Engineer: What surface of the target does the binder cover?

Analyst: It covers the edge of a beta sheet and the end of a neighboring helix on a Halobacterial output domain-containing protein from Marivita. Every structure and outcome here comes from computation, not from measurement.

Engineer: The target sequence is: MSECARTPVETSRCVIEAILRDLSDTYTGLDGGGIASITQDATWKYTVAIAREERLDLITYTVVLHDDGMVEITDRAKSTKSY

The starting antibody Fv is: VH: EVQLQQSGAELVKPGASVKLSCTASGFTIINDAIHWVKQRPEQGLEWIGRINAGDGETKYDPKFQGKATITADTSSNTAYLQLSSLTSEDTAVYYCARLGKRNYWGQGTTLTVSS VL: DIVLTQSQKFMSTSVGDRVSVTCKASQNIGRYLAWYQQKPGQSPKALIYSARRRASGVPDRFTGSGSGTDFTLTISNVQSEDLAEYFCQQDLEYPITFGGGTKLEIK

The predicted pose of the binder on its target:
């Protein structure tokens, strides 16, 4: 956690780890195809596409890197998109 | 120390508008979502909406579309809830909150709409 | 909208007991459920987030469990200060919704 502010790559690793941890709370079953994409929409905003049988779940995360190096998810918005 | 300090109680007449404020200290709202929640006496909690203060994006419960307007001023670290065309049904305690892991609620603002 | 149902509006218990407050969601919400405590005259205080994770400063006797549609807040070794109303809340999708609440009385 304290290394999350050292370089842009370390920050990205910490952000992606936080997002993956949050996704584990939602997608606990064996259904679907997993992560189809992760897109950085802006410096602190990421959209994850999760493949489902007949749709994509699009989850947009807003994150913050605190002064102590902690990454926190501050907003999450879910939508769906049909194939 | 994190705080969300809300403006004081309001007594207003039907048909008026009111703007309630919520000022953060101990964190900056620019990277946060600030939520507004209504609680009537002896009743449950109703989510009104939220603002992402960094980009101004809002979401509302459809029941509050046209009633509520949520804004933020990042320079004063303050979020606002404006309620229009007040009726007795708007009499309630209104909370601002940061939800999720860093959950924190303001102390609430009592709004009384009375002739 | 996702409806959260707390089937018991009132519960009565004694100091030292174990009590469970239930919340049922109208659809699968994974683990996107929080529990709140609201004491008389106070604002809500978060107890549990992500179904089972305790908020900072919350005593070990508060535990959350469940996923999907059925969730439980368990209070072990109930204390007199646990007199409060308890609400569940989902944050899977907007609009955010709350349960109707369960009032816990201590004999």
């Amino acid at each position: 956690m304290s290394e999350c502010a050292r370089t842009p790559v370390e920050t990205s690793r910490c952000v992606i780890e936080a997002i993956l941890r949050d996704l584990s709370d939602t997608y606990t079953g064996l259904d679907g195809g997993g992560i189809a994409s992760i897109t950085q929409d802006a410096t602190w905003k990421y959209t994850v596409a999760i493949a489902r049988e007949e749709r994509l779940d699009l989850i947009t995360y807003t994150v913050v890197l605190h002064d102590d190096g902690m990454v926190e998810i501050t907003d999450r918005a879910k939508s769906t998109k049909s194939y | 120390e994190v705080q969300l300090q809300q403006s004081g109680a309001e007594l207003v007449k039907p048909g008026a508008s009111v703007k309630l404020s919520c000022t953060a200290s101990g964190f900056t709202i620019i990277n946060d979502a600030i939520h507004w929640v209504k609680q009537r006496p002896e009743q449950g909690l109703e989510w009104i909406g939220r603002i992402n203060a960094g980009d101004g994006e809002t979401k509302y419960d459809p029941k509050f579309q046209g009633k509520a307007t949520i804004t933020a001023d990042t320079s004063s670290n303050t979020a606002y809830l404006q309620l229009s065309s007040l009726t007795s049904e708007d009499t309630a305690v209104y909370y601002c909150a940061r939800l999720g892991k860093r959950n924190y609620w303001g102390q609430g603002t009592t709004l009384t709409v009375s002739s | 909208d996702i409806v959260l149902t707390q089937s018991q509006k009132f519960m009565s218990t004694s100091v030292g007991d174990r009590v469970s407050v239930t919340c049922k969601a109208s659809q699968n919400i994974g683990r996107y459920l929080a529990w709140y405590q609201q004491k008389p005259g106070q604002s809500p205080k978060a107890l549990i987030y992500s179904a089972r994770r305790r908020a900072s400063g919350v005593p070990d006797r508060f535990t959350g469990s469940g996923s999907g549609t059925d969730f439980t807040l368990t209070i072990s070794n109930v204390q007199s200060e646990d007199l409060a109303e308890y609400f569940c809340q989902q944050d899977l999708e907007y609009p955010i919704t709350f349960g109707g609440g369960t009032k816990l009385e201590i004999k």

H: and L: mark the binder's heavy and light chains, numbered sequentially along each. Unprefixed residues are the target's.

One design puts proline in place of H:Arg50 and isoleucine in place of H:Asp55, which form salt bridges with Asp75 and Lys45 respectively. Does it hold on as well as the start?

Analyst: No, it is predicted to hold less well, with no reliable placement on the target. Losing the charge pairs probably matters, and proline may distort the backbone, but the mutations cannot be separated.

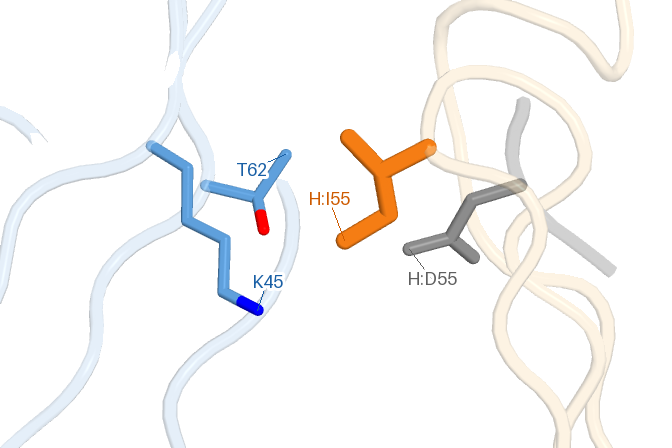
Isoleucine in place of H:Asp55 near Lys45 and Thr62, with old side chain gray, new orange and target residues blue. Throughout, dashed lines are the polar contacts of just the one model drawn; the text counts only contacts that most of the models share.

Engineer: L:Ser50 has no lasting target contact. With proline in its place, is binding preserved, improved or reduced?

Analyst: Preserved, in the prediction. Proline makes no lasting contact either, so the interface presumably changes little. The start remains the best design so far.

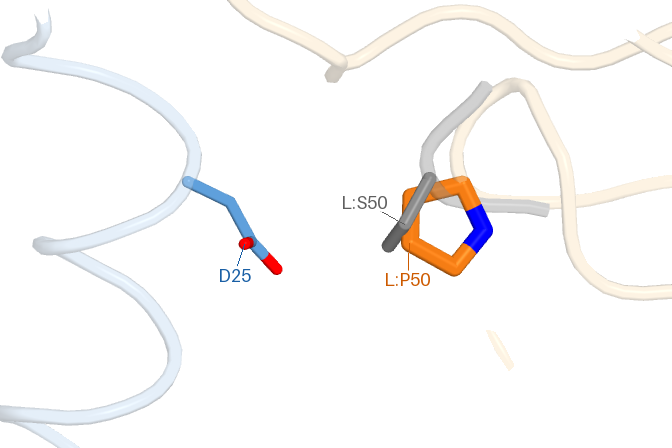
Proline in place of L:Ser50, with Asp25.

Engineer: H:Ala33 rests against Asp75, and L:Asp91 holds Arg76 by a salt bridge and a backbone hydrogen bond. Is serine in place of H:Ala33, with asparagine in place of L:Asp91, an upgrade?

Analyst: No, it is a predicted downgrade, and the complex is uncertain. Asparagine lacks the charge and serine adds polarity at a close contact; either could contribute.

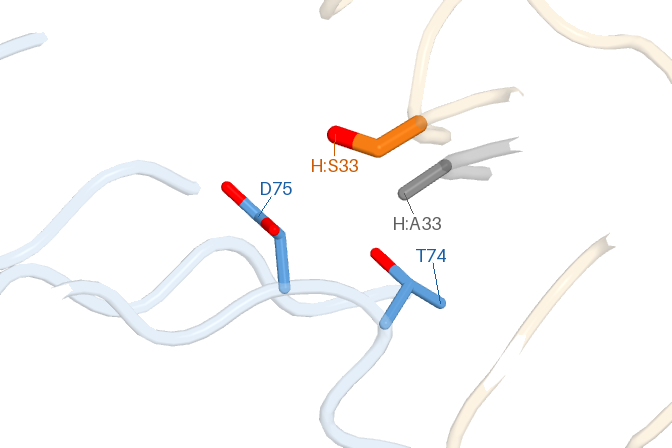
Serine in place of H:Ala33, with Thr74 and Asp75.

Engineer: H:Asn31 touches Val64 and makes a backbone hydrogen bond to Thr74, L:Arg31 touches Asp25, and L:Tyr94 hydrogen-bonds to Asp75. With valine, tyrosine and leucine in their respective places, would binding stay the same?

Analyst: No, it is expected to decrease. No dependable arrangement emerges, so the contacts cannot show which mutation is responsible.

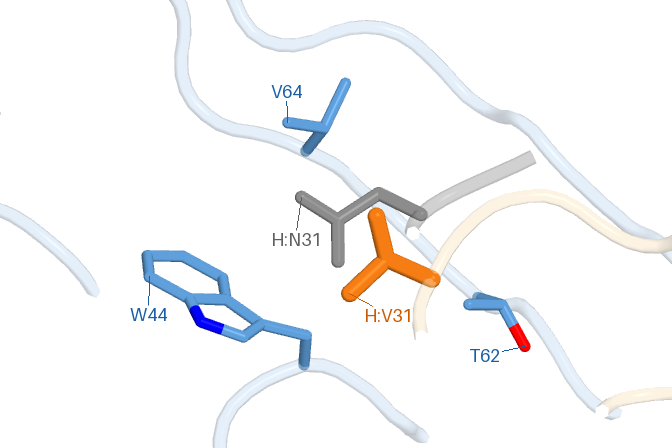
Valine in place of H:Asn31, with Trp44, Thr62 and Val64.

Engineer: H:Gly100, in the third heavy-chain loop, makes no consistent contact. Does leucine in its place tend to improve or spoil binding?

Analyst: It greatly improves predicted binding, giving a new best design so far. Leucine lies along Ile73, Thr74, Asp75 and Arg76, probably filling space that glycine leaves empty. The binder also shifts, bringing L:Asn28 to Gly29 and Leu30, and the L:Arg31 backbone into a hydrogen bond with Thr26.

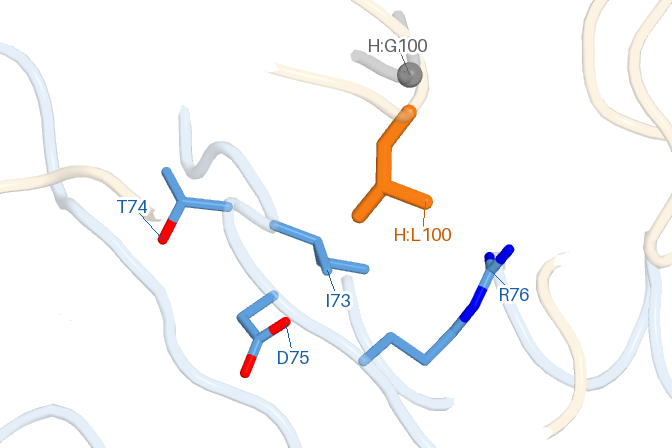
Leucine in place of H:Gly100, with Ile73, Thr74, Asp75 and Arg76.

Engineer: Building on that, take serine in place of H:Asn31, phenylalanine in place of H:Leu100 and histidine in place of L:Tyr32. The first two have the contacts just described, and the tyrosine touches Thr26, Tyr27, Leu30 and Arg76. Does this hold on as well?

Analyst: Yes, about as well in the prediction, so these mutations are not kept. Serine retains Val64 but loses the Thr74 bond, while histidine hydrogen-bonds to Thr26 and Arg76. Phenylalanine covers much of leucine's patch, suggesting that it accepts different bulky hydrophobic groups.

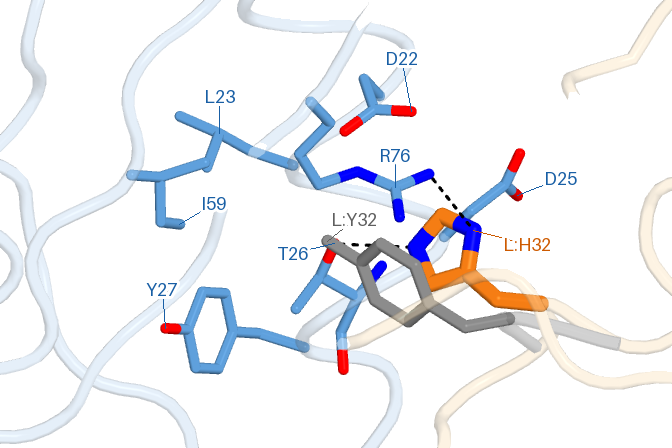
Histidine in place of L:Tyr32, with Asp25, Thr26, Tyr27 and Arg76 among the residues shown.

Engineer: H:Arg102 forms a salt bridge with Glu72 and a hydrogen bond to His66, while L:Gly30 grazes Thr26, Thr28 and Leu30. What becomes of binding with tyrosine in place of H:Arg102 and arginine in place of L:Gly30?

Analyst: It is sharply reduced in the prediction. Tyrosine touches Met70 and Glu72 but cannot form the salt bridge. The new arginine pairs with Asp31 yet sits near positively charged Arg52, and L:Asn28 loses its contacts. Both mutations plausibly cost something.

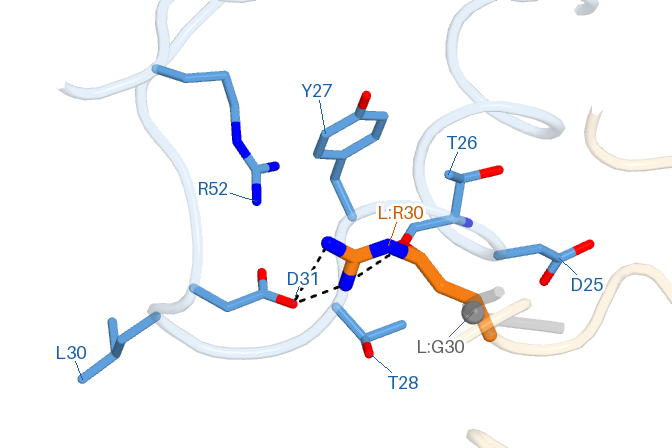
Arginine in place of L:Gly30, with Thr26, Tyr27, Asp31 and Arg52 among the residues shown.

Engineer: Is glutamate alone in place of that lightly touching L:Gly30 an upgrade?

Analyst: No, it is a predicted downgrade. Glutamate contacts Tyr27 and Thr28 and pairs with Lys78, but L:Asn28 lets go and H:Asn52 no longer presses against Asp75. In this setting, the gains apparently fail to offset the losses.

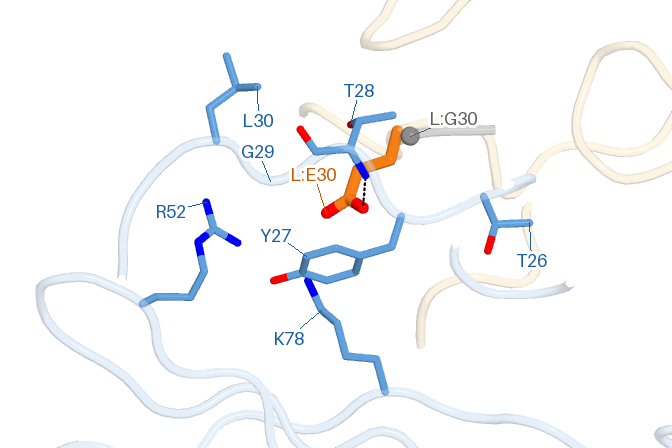
Glutamate in place of L:Gly30, with Tyr27, Thr28, Arg52 and Lys78 among the residues shown.

Engineer: L:Arg31 lies against Thr26 and hydrogen-bonds to the backbones of Asp25 and Thr26. If tyrosine in its place were the only difference, would binding stay the same?

Analyst: No, it is predicted to fall steeply. Tyrosine keeps the Thr26 bond and touches Asp25 and Thr28, but the Asp25 bond goes and L:Tyr32 leaves Leu30. A flexible, positive side chain may suit this acidic helix end better, though the contacts do not fully explain the drop.

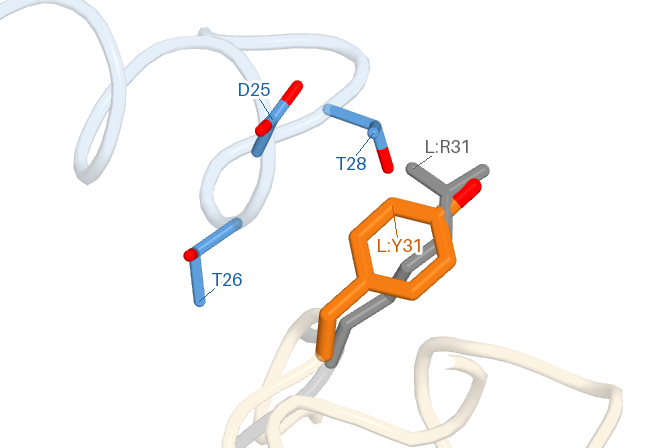
Tyrosine in place of L:Arg31, with Asp25, Thr26 and Thr28.

Engineer: L:Asn28 bonds to the Gly29 backbone and touches Leu30; L:Tyr94 bonds to Asp75 and touches Ala77. Does aspartate in place of L:Asn28, with threonine in place of L:Tyr94, improve or spoil binding?

Analyst: It badly spoils predicted binding. Neither new residue keeps a stable contact, and L:Arg31 slips off Thr26. Aspartate lacks asparagine's hydrogen-donating amide and threonine is probably too short, but their shares are unknown.

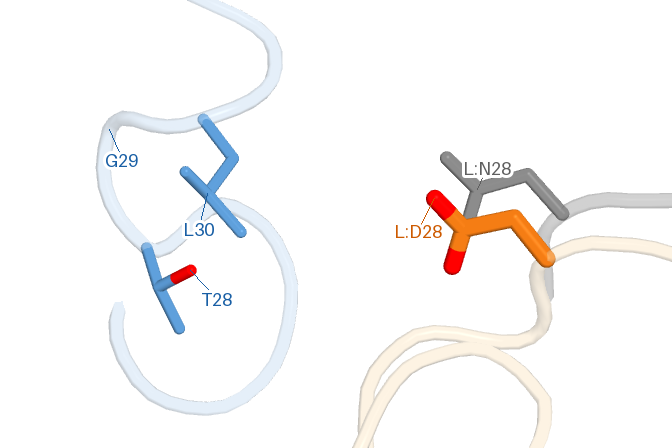
Aspartate in place of L:Asn28, with Thr28, Gly29 and Leu30.

Engineer: Consider glutamate in place of L:Gly30, aspartate in place of L:Leu92 and phenylalanine in place of L:Tyr94. The glycine grazes the target, the leucine touches Lys78 and shares a backbone bond with it, and the tyrosine meets Asp75 and Ala77. Does this hold on as well?

Analyst: Yes, and better, according to the prediction; all three carry forward in the best design so far. Both acids pair with Lys78, and L:Glu30 also pairs with Arg52 and hydrogen-bonds to Thr28 and Gly29, though it sits near Asp57. Phenylalanine keeps Ala77 without the Asp75 bond. Since glutamate alone fares worse, the gain seems to need one or both companions.

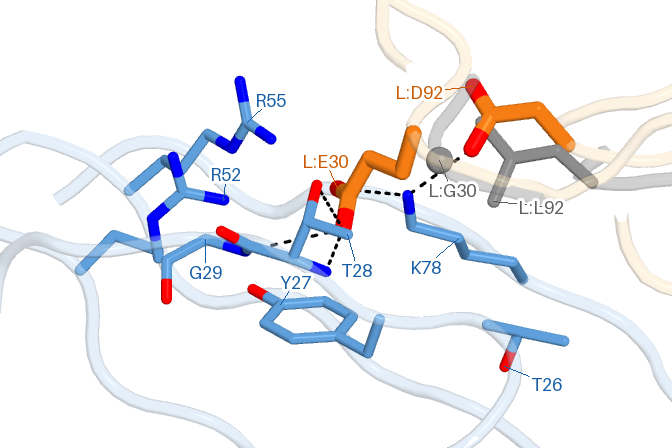
Glutamate in place of L:Gly30 and aspartate in place of L:Leu92, with Thr28, Arg52 and Lys78 among the residues shown.

Engineer: H:Asp32 touches Thr74, L:Glu30 has those new contacts, and L:Asp91 pairs with Arg76. With threonine, tryptophan and threonine in their respective places, is binding preserved, improved or reduced?

Analyst: Preserved, as modelled, so the best design so far stands. H:Thr32 keeps Thr74, L:Trp30 lies against Thr26 and Tyr27, and L:Thr91 makes a backbone hydrogen bond to Arg76. L:Tyr32 gains bonds to Asp22. These contacts may compensate for the lost salt bridges.

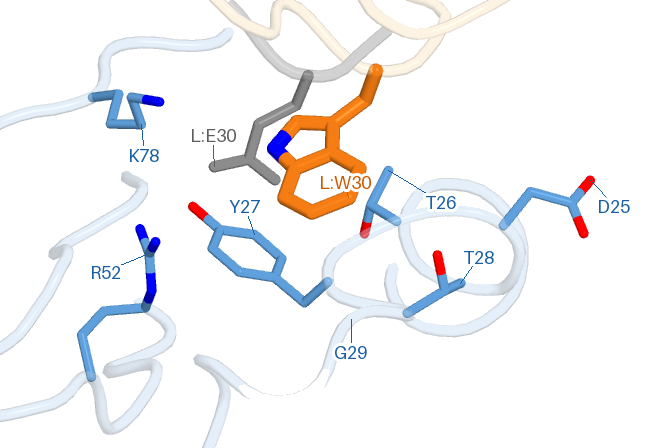
Tryptophan in place of L:Glu30, with Thr26, Tyr27, Arg52 and Lys78 among the residues shown.

Engineer: L:Arg31 now touches Thr26 and Thr28, keeping its Thr26 backbone bond, and L:Phe94 touches Ala77. Is valine in place of L:Arg31, with leucine in place of L:Phe94, an upgrade?

Analyst: No, it is a large predicted downgrade. Valine only touches Thr26, leucine loses Ala77, and L:Glu30 comes off Thr28. Both replacements may lack the necessary reach.

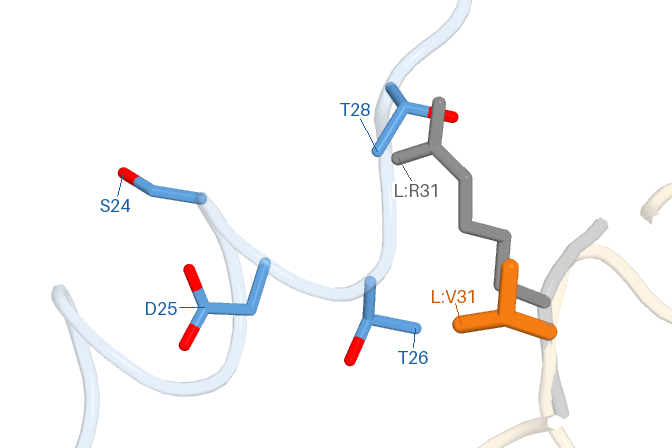
Valine in place of L:Arg31, with Ser24, Asp25, Thr26 and Thr28.

Engineer: H:Ala33 rests against Asp75. L:Tyr32 hydrogen-bonds to Thr26 and touches Tyr27, Arg76 and Lys78, while L:Ser50 brushes Asp25 and Thr26. With isoleucine, phenylalanine and glycine in their respective places, would binding stay the same?

Analyst: No, it is expected to drop substantially, and the binder finds no convincing position. Isoleucine may crowd Asp75, and phenylalanine lacks tyrosine's hydroxyl, but no mutation is isolated.

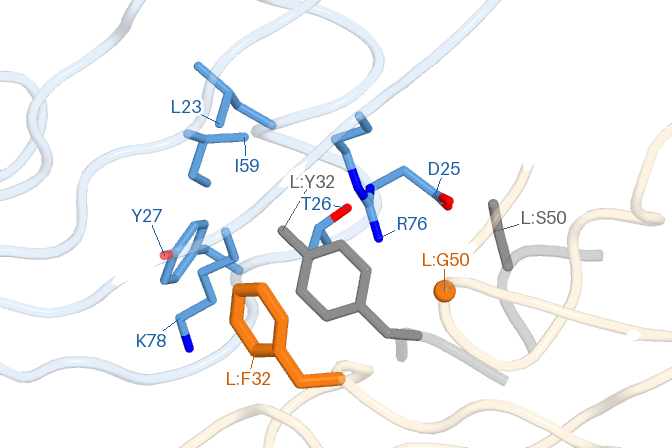
Phenylalanine in place of L:Tyr32 and glycine in place of L:Ser50, with Asp25, Thr26 and Arg76 among the residues shown.

Engineer: H:Asn52 hydrogen-bonds to Thr62 and Asp75. Does histidine in its place improve or spoil binding?

Analyst: It tends to spoil it, in the prediction. Histidine loses those bonds and only skims Lys45 and Thr62. Its ring probably cannot match the geometry of the compact amide.

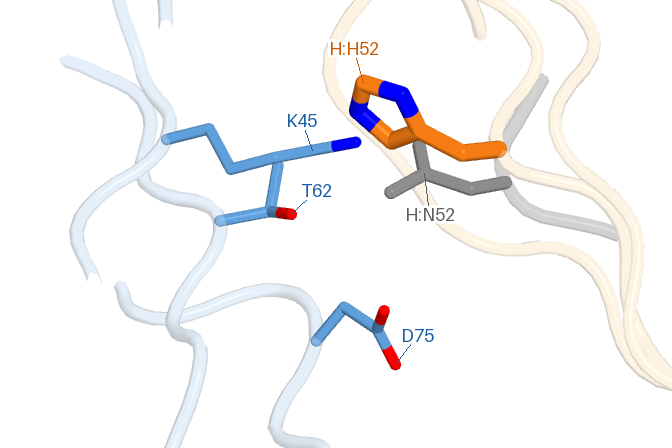
Histidine in place of H:Asn52, with Lys45, Thr62 and Asp75.

Engineer: H:Ala33 touches Asp75, H:Arg102 pairs with Glu72, and L:Arg53 pairs with Asp25. With leucine, serine and tyrosine in their respective places, does the design hold on as well?

Analyst: No, it is predicted to hold far less well, with no trustworthy docking. Removing positive charges that face target acids is a plausible cause, as is crowding by leucine.

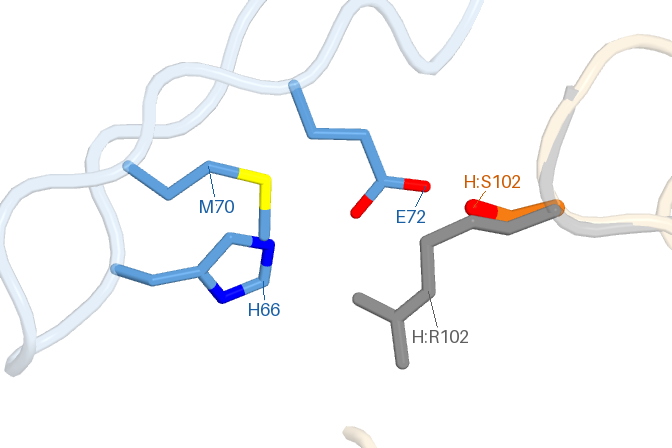
Serine in place of H:Arg102, laid onto the earlier design's pose, with His66, Met70 and Glu72.

Engineer: H:Arg98 forms a salt bridge with Glu72, and L:Asp92 with Lys78. With lysine in place of H:Arg98 and glutamate in place of L:Asp92, is binding preserved, improved or reduced?

Analyst: Improved, in the prediction, so both are kept. Both salt bridges persist, the longer glutamate also lies against Lys78, and L:Arg53 settles against Asp25, although L:Glu30 loses Arg52. Better side-chain fit may explain the gain, but neither mutation can take sole credit.

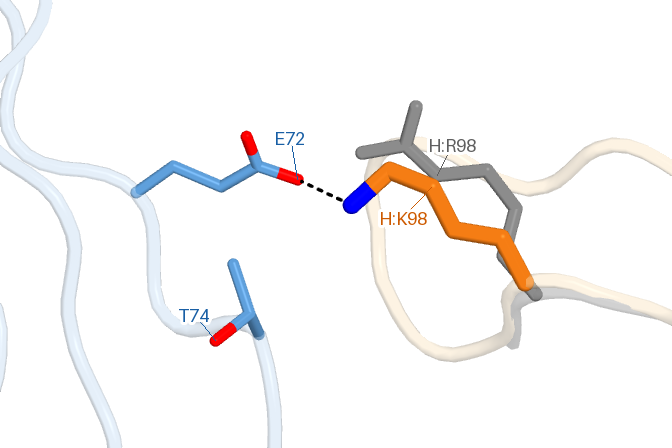
Lysine in place of H:Arg98, with Glu72 and Thr74.

Engineer: Which design is best overall?

Analyst: That last one, predicted to bind far better than the start. It carries H:Lys98, H:Leu100, L:Glu30, L:Glu92 and L:Phe94, and its sequence is: VH: EVQLQQSGAELVKPGASVKLSCTASGFTIINDAIHWVKQRPEQGLEWIGRINAGDGETKYDPKFQGKATITADTSSNTAYLQLSSLTSEDTAVYYCAKLLKRNYWGQGTTLTVSS VL: DIVLTQSQKFMSTSVGDRVSVTCKASQNIERYLAWYQQKPGQSPKALIYSARRRASGVPDRFTGSGSGTDFTLTISNVQSEDLAEYFCQQDEEFPITFGGGTKLEIK

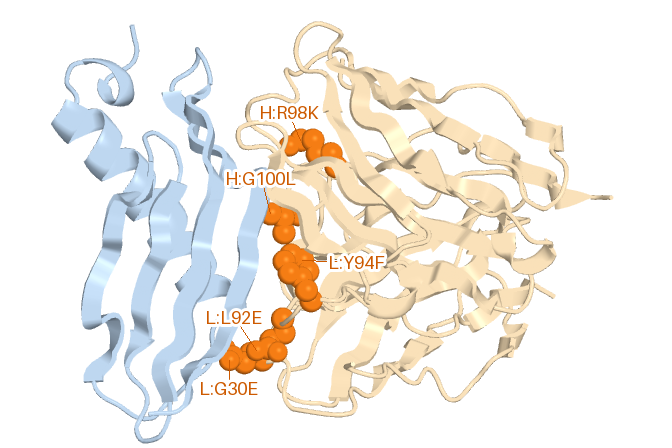
The whole final complex, target pale blue and binder pale orange, with side chains that differ from the start as orange spheres.

Engineer: What does this target want from a binder?

Analyst: The predictions favor a bulky hydrophobic residue at H:100 against Ile73 through Arg76, the clearest single gain. They also favor keeping L:Arg31 at the helix end and H:Asn52 between Thr62 and Asp75.

The remaining evidence comes largely from combined mutations. It favors positive residues at H:98 and H:102 for Glu72, H:50 for Asp75 and L:53 for Asp25, with acids at H:55 for Lys45 and L:92 for Lys78. It also favors alanine at H:33, a hydrogen-bonding ring at L:32 and an aromatic at L:94 against Ala77, while L:30 depends on context.

The predictions argue for avoiding bulk at H:33, smaller side chains at L:94, and loss of the positive charges facing Glu72. They also warn against trusting an added salt bridge when neighboring contacts give way.